Antibody Fv variants against a Nocardia DUF1918 protein

A phenylalanine on a loop of the target, a DUF1918 domain-containing protein from Nocardia, sits where the heavy chain (HC) and light chain (LC) of an antibody Fv meet. Every structure and every effect on binding described here is computed, and none is measured.

Target sequence: MSEFYVDEIFPVSFRPTPFLVGRAIGDFVIGQHVELRKRDGASYQGVLESVDFHKSPSGQYSFVFSEGVSLRAEPGDVIYSIPADNGVGK

Starting Fv: VH: EVQLVESGAEVKKPGSSVKVSCKASGDTSTDLNISWVRQAPGQGLEWMGGILSNFVVRNYAQKFQGRVTITADESTSTAYMELSSLRSEDTAVYYCARIALLEIAPGTYTAALDVWGQGTTVTVSS VL: QSALTQPASVSGSLGQSVTISCTGSSSDVGDGAGFSWYQQHPGKAPNLMIYDTNRASGVSNRFSGSKSGNTASLTISGLQAEDEADYYCSSALDRLDMVFGGGTKLTVL

Predicted starting complex, target first:
């Protein structure tokens, strides 16, 4: 299970969703399904859509997640990979 | 400066797999950010996928999804591309190339492939 | 999958200028920083020549890049014999997503 620790939310006026700047533990693949788990027990599923060009501090990267995750994420949140979603039709 | 050295040429049978290595040397930083690009005989360049090893993020072109695996070992400064279920149309030169963030204006960047390996010829024949 | 469109071939005489075009759709260019250009001599790996409209390190000022809308252009002035090569444009849709044009063979007459 891979984890993305959200450090900062960076809104961009010409994008529908913000960049999430953070730190990753484990492997991620673009198009991978993910889950945001909030402290109150709420859970939101989405997709890792891209890795942005924006230069980030050492050890961090700017991820773009689908709307269901990116609009609800806050600094301190953790986004988890969903292992069953590797795209095999069997 | 940085140089990328790929593993030697390979001859493979249909249905098998090939694993090409790409070792970075020279001014080796801790970042190993590699794209893999192939070129069939007489054809153009075709992007296959890439890896940002500091954060272990990978992406694959849809055409190769399910057949290609890209990995990296930062302790040896080496990236790998494995292509499975080989077919004759996979006969090509396979390049690794470093993904660089290049400043185009103050605070604005683009990505480009600024250092290339010498290419690995993979021949798939029965 | 979308592709960038380049002419298959162009030619020019020694000392003249040529321009190679590269056109994508709006979906092919994304909101990235633009196009890049690579030169490839026969049997050799490609070399980065232009990123967006900037020359890569060590590239002669005879090479220049420009863009307008979804079209990028590579202009080579003062053509020399060693400029005979294949030229590819590319677009980086993000750090881990790229597309190449079909390539243009430049013949120096």

Numbering runs sequentially along each chain and follows no antibody scheme. Binder residues are marked HC or LC, and unmarked residue numbers belong to the target.

In the starting model that phenylalanine, F53, lies against HC A111, LC A92 and LC R95. CDR-H2 forms backbone hydrogen bonds with F28 and I30, setting HC V57 among I30, V51 and F63. Salt bridges join HC R58 to D27 and LC D31 to R15. Each mutant is built on and compared with the parent sequence, meaning the best design up to that point.

If the binder is given S to G at position 53 of HC, it is predicted to bind the target better. The serine, in CDR-H2, has no stable target contact, and the glycine only grazes Y61. Elsewhere, HC L101 gains packing against K55. Glycine allows more backbone conformations, so the benefit may come from how the loops settle. This mutation is carried forward.

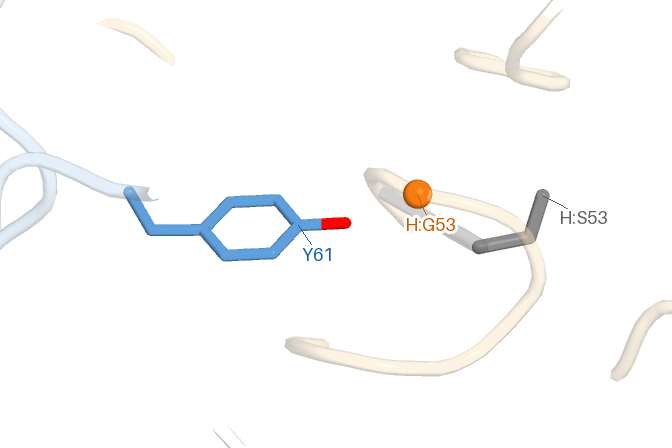
S to G at HC position 53 near Y61, with the old side chain gray, the new residue orange and the target blue. Here and below, any dashes link polar atoms that lie close in one sampled model; the discussion ignores those that don't recur across predictions.

Predicted binding strength for the mutant with V to P at position 57 of HC is far lower than for the parent sequence. The valine sits in a hydrophobic cluster of F28, I30, V51 and F63, whereas the mutant cannot be placed reliably on the target. Proline changes the side chain's shape and restricts the backbone, which could upset both this packing and the neighbouring hydrogen bonds.

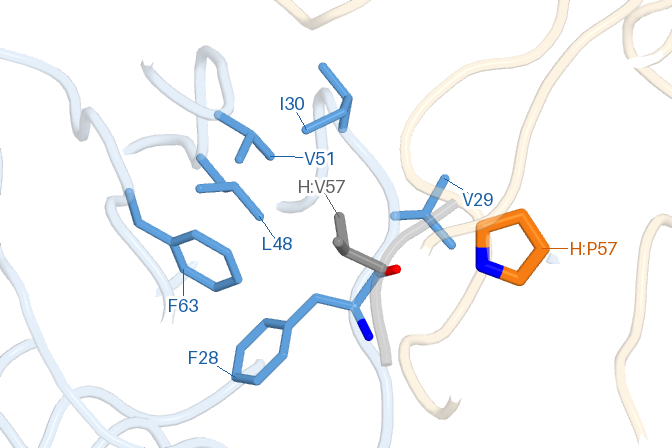
V to P at HC position 57, laid onto the parent's pose, with F28, I30, V51 and F63.

Against the parent sequence, L to W at position 101 of HC together with G to A at position 32 of LC is predicted to leave a much poorer binder. The CDR-H3 leucine rests on F53 and K55, and the CDR-L1 glycine brushes F53. No dependable pose emerges for the mutant. Added bulk near F53 may be responsible, but neither mutation can be blamed individually.

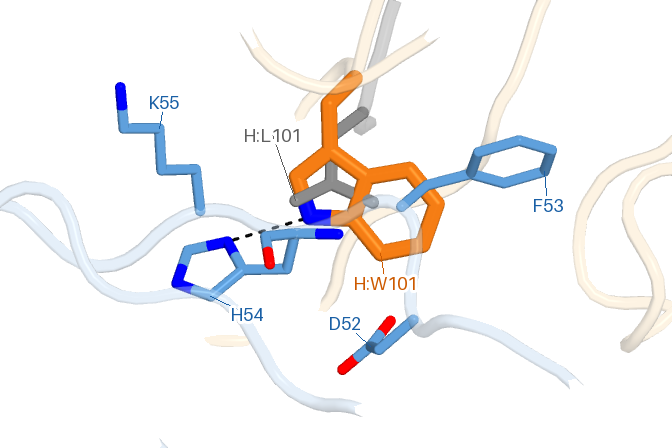
L to W at HC position 101, beside D52, F53, H54 and K55.

Within HC, N to Y at position 59 sharply decreases predicted affinity. The asparagine lies against I30 at the end of CDR-H2, and with tyrosine the binding mode becomes uncertain. An aromatic ring may be hard to accommodate so near the paired backbones.

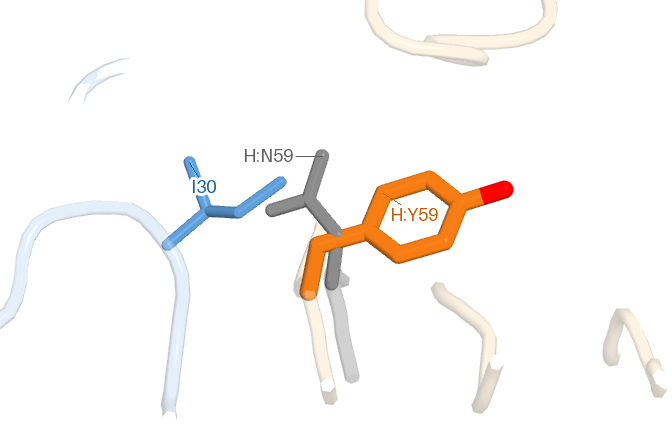
N to Y at HC position 59, next to I30.

For V to M at position 57 of HC, the predicted call is greatly reduced binding. Valine's fit among F28, I30, V51 and F63 gives way to a complex with no trustworthy arrangement. Methionine is also nonpolar, so this result and the proline one suggest that the cluster needs valine's short, branched shape as well as its hydrophobicity.

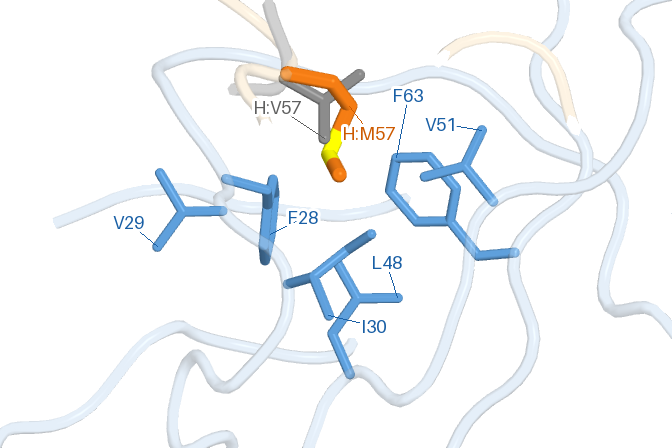
V to M at HC position 57, among F28, I30, V51 and F63.

Given Y to S at position 109 of HC, the binder is predicted to bind worse. The CDR-H3 tyrosine lies against K55, while serine only skims H54, and the pose shifts. Salt bridges appear from HC D31 to K55 and LC D94 to R15, but packing is lost between HC L52 and V51, HC L101 and K55, and LC A92 and F53. The ring probably steadies the pose by covering lysine's aliphatic stem.

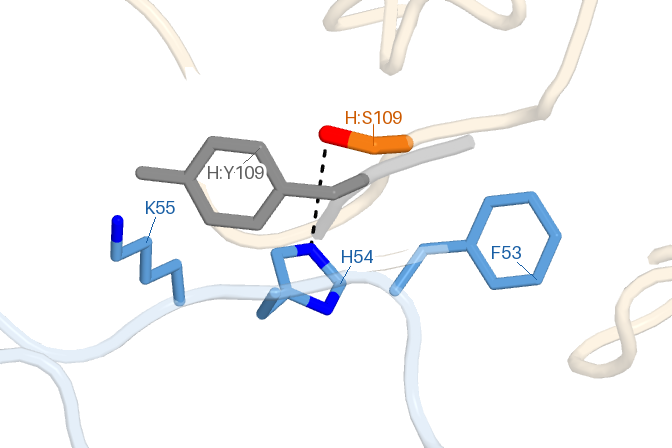
Y to S at HC position 109, with F53, H54 and K55.

With V to P at position 57 and A to L at position 111, both in HC, computed binding strength is far below that of the parent sequence. These mutations replace the valine in the hydrophobic cluster and the CDR-H3 alanine against F53, and no convincing pose results. Proline alone already causes a large drop, so the effect of leucine remains unknown.

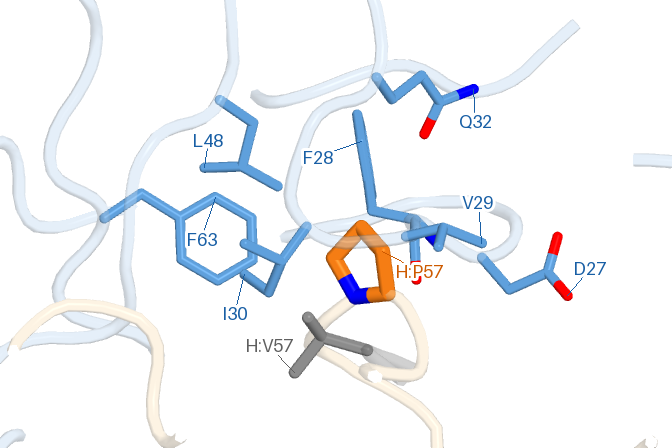
V to P at HC position 57, overlaid on the parent's pose near F28, V29, I30 and F63.

Compared with the parent sequence, D to K at position 94 of LC is expected to make a poorer binder. The CDR-L3 aspartate sits against S50, whereas lysine makes only glancing contact with F53. LC R95 ends up close to the like-charged R15, LC A92 loses its packing on F53, and HC L101 comes off K55. Extra positive charge may be unwelcome on this side of the site.

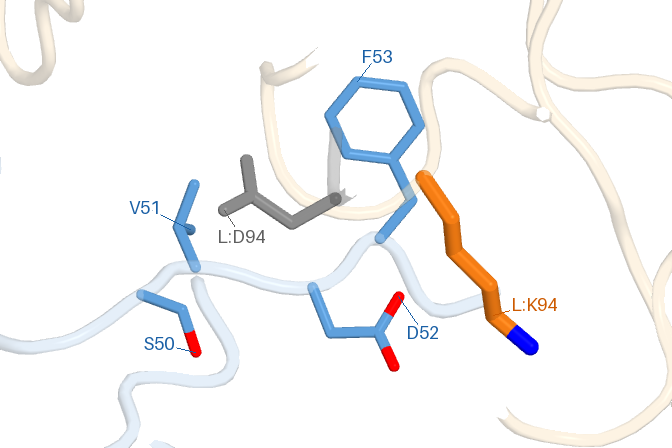
D to K at LC position 94, alongside S50, V51, D52 and F53.

Within LC, D to A at position 31 greatly decreases modelled affinity. This CDR-L1 aspartate rests on F14 and forms a salt bridge with R15, and the alanine mutant has no well-defined placement. Loss of the charge pair is a plausible cause, although the shorter side chain also offers F14 less surface.

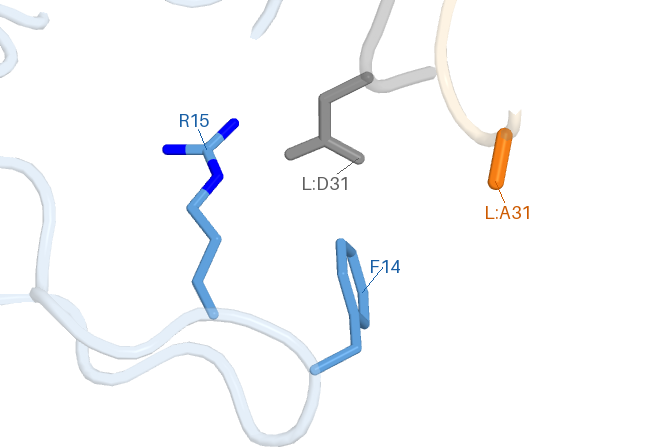
D to A at LC position 31, laid onto the parent's pose beside F14 and R15.

For V to A at position 57 with R to S at position 58, both in HC, the predicted call is greatly reduced binding. The valine fills the hydrophobic cluster, while the arginine pairs with D27 and hydrogen-bonds through its backbone to F28 and I30. The mutant's position on the target is unresolved. Alanine may underfill the cluster and serine cannot form the salt bridge, but their separate shares of the loss are unknown.

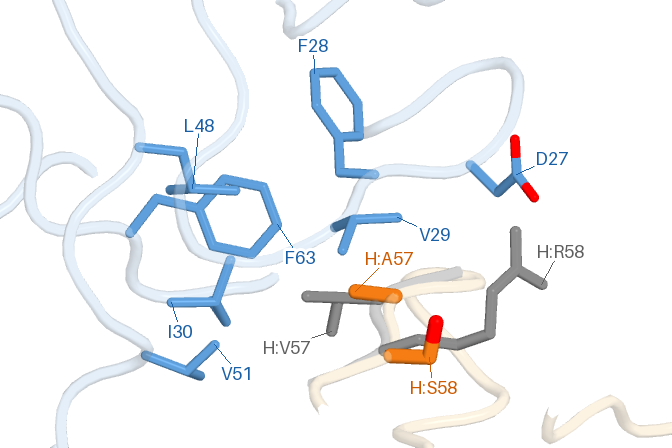
V to A at HC position 57 and R to S at HC position 58, laid onto the parent's pose with D27, F28, I30, V51 and F63.

If the binder is given D to E at position 31 of HC, it is predicted to bind the target far better. The CDR-H1 aspartate hardly reaches Y61, while glutamate forms a hydrogen bond with it. The charge is the same, so the gain probably comes from the extra methylene bringing the carboxylate within reach. This mutation joins HC G53 in the parent sequence.

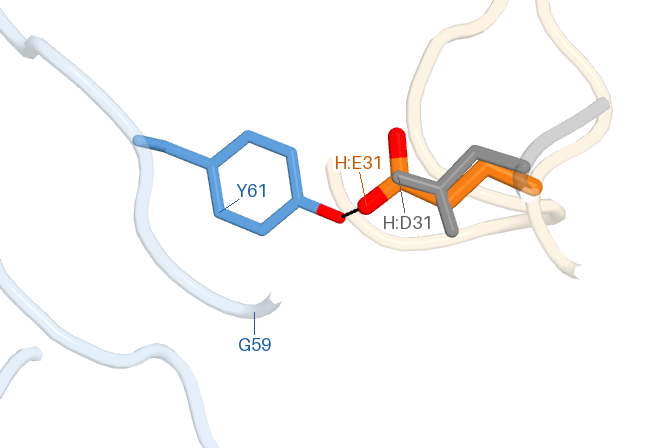
D to E at HC position 31, with G59 and Y61.

With F to N at position 55 of HC and D to S at position 94 of LC, predicted binding strength is higher than for the parent sequence. The CDR-H2 phenylalanine lies against D27, which asparagine only brushes. The LC aspartate's packing on S50 gives way to serine's light contact with S50, V51 and F53. Meanwhile HC E31 gains packing against Y61. A polar side chain may suit the acidic D27 better than a ring does, but neither mutation is tested alone, so neither gets the credit. Both are carried forward.

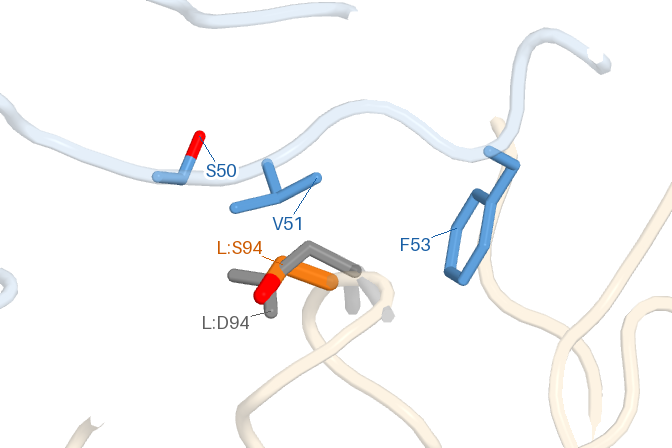
D to S at LC position 94, near S50, V51 and F53.

Against the parent sequence, R to N at position 58 of HC is predicted to leave a poorer binder. Asparagine keeps the backbone hydrogen bonds to F28 and I30, but lacks arginine's salt bridge to D27 and its packing against V29. The long, charged side chain thus appears to add something to the backbone pairing.

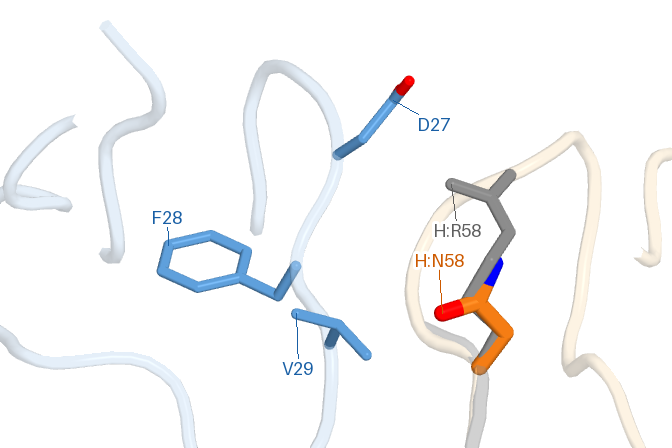
R to N at HC position 58, with D27, F28 and V29.

Within LC, G to V at position 32 leaves predicted affinity about the same. In the current parent this glycine has no lasting target contact, while valine reaches F14. The added nonpolar contact brings no clear benefit, perhaps because it lies at the rim of the site, and the glycine stays.

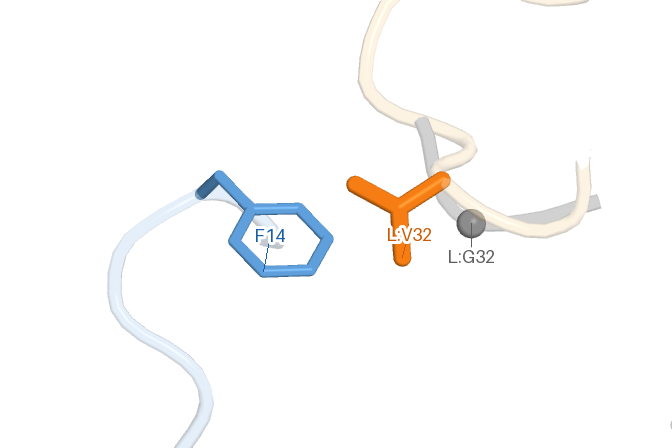
G to V at LC position 32, beside F14.

For R to I at position 58 of HC, the predicted call is reduced binding. The backbone hydrogen bonds again survive, while the contacts with D27 and V29 go. HC V57 also loses its packing on F28, and HC Y60 comes away from V29. Besides removing the charge, isoleucine may disturb its neighbours by branching so close to the backbone.

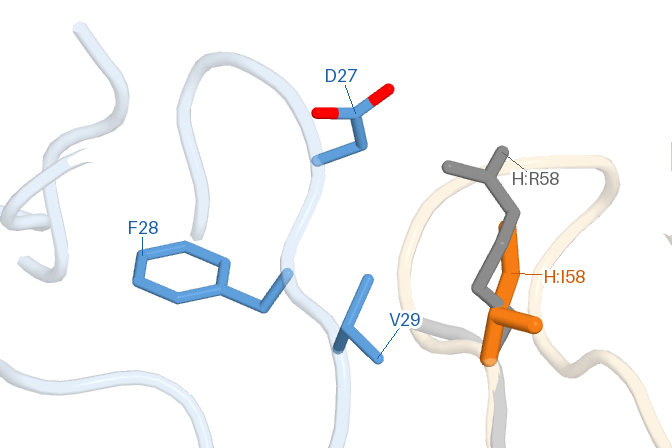
R to I at HC position 58, near D27, F28 and V29.

Given N to F at position 59 of HC, the binder is predicted to bind far worse. Phenylalanine lies against I30 as asparagine does, but contacts rearrange elsewhere. HC V57 loses F28, HC L52 moves from V51 to F53, HC L101 gains H54, and HC E31 trades its packing on Y61 for a salt bridge with K55. The ring seems to fit only at the expense of the surrounding interface.

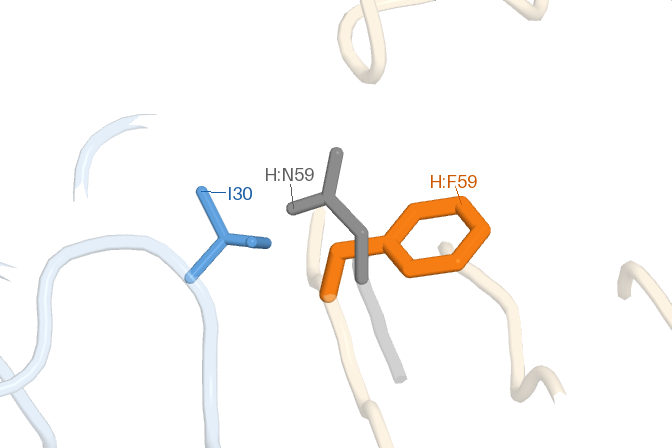
N to F at HC position 59, next to I30.

For N to Y at position 59 of HC, now made on the updated parent sequence, computed binding strength is again far lower. This time the tyrosine is placed against I30, like the asparagine, and the contacts do not explain the drop. Together with the phenylalanine mutant, it suggests that this position tolerates aromatic rings poorly.

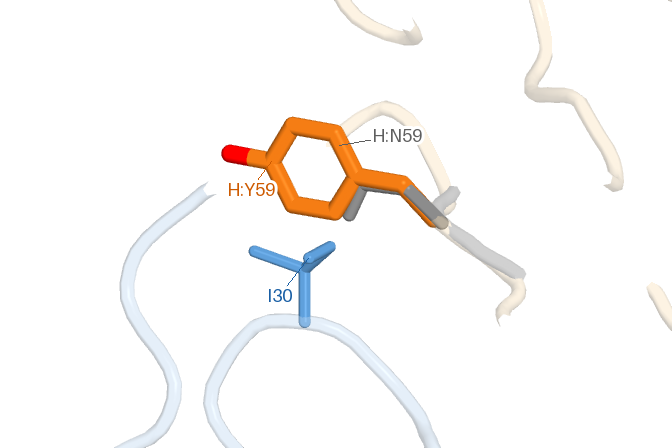
N to Y at HC position 59, shown with I30.

Against the parent sequence, R to L at position 58 of HC is expected to leave a poorer binder. Leucine retains both the backbone hydrogen bonds and the packing against V29, losing only the salt bridge to D27. Asparagine, isoleucine and leucine all share that loss, which points to charge as arginine's main advantage.

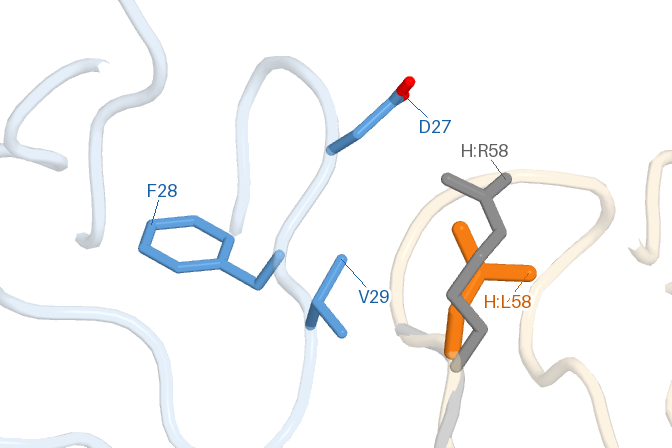
R to L at HC position 58, beside D27, F28 and V29.

The best design overall carries S to G at position 53, D to E at position 31 and F to N at position 55 in HC, plus D to S at position 94 in LC. It is predicted to bind far better than the start, and its interface is modelled with confidence.

Final Fv: VH: EVQLVESGAEVKKPGSSVKVSCKASGDTSTELNISWVRQAPGQGLEWMGGILGNNVVRNYAQKFQGRVTITADESTSTAYMELSSLRSEDTAVYYCARIALLEIAPGTYTAALDVWGQGTTVTVSS VL: QSALTQPASVSGSLGQSVTISCTGSSSDVGDGAGFSWYQQHPGKAPNLMIYDTNRASGVSNRFSGSKSGNTASLTISGLQAEDEADYYCSSALSRLDMVFGGGTKLTVL

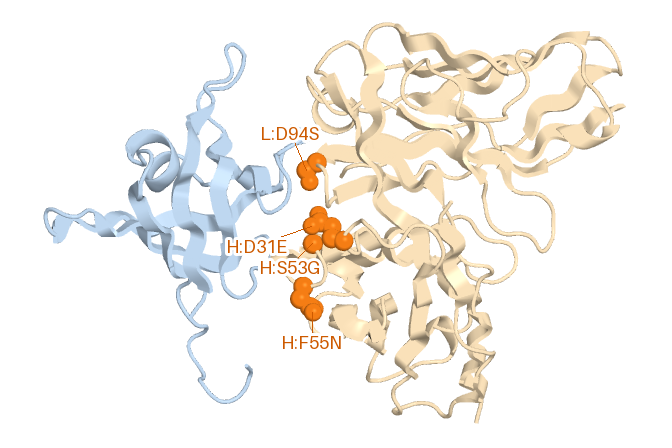
The final complex, with the target pale blue, the binder pale orange and the side chains that differ from the start as orange spheres.

On this target, the predictions favor a CDR-H2 whose backbone pairs with F28 and I30, with a short, branched valine at HC position 57 to fill the cluster of F28, I30, V51 and F63. Next to it they favor arginine at HC position 58 to pair with D27 and a compact asparagine at HC position 59. Glutamate at HC position 31 has the reach for Y61, and glycine is preferred to serine at HC position 53. HC N55 and LC S94 are supported only as a pair.

Across the site, the favored arrangement surrounds F53 with HC L101 and the small HC A111, LC A33 and LC A92, and lays the ring of HC Y109 against K55. Aspartate is worth keeping at LC position 31, though in the final model it rests on F14 without the earlier salt bridge to R15. The predictions argue against proline or methionine at HC position 57, neutral replacements at HC position 58, aromatic rings at HC position 59, serine at HC position 109 and lysine at LC position 94.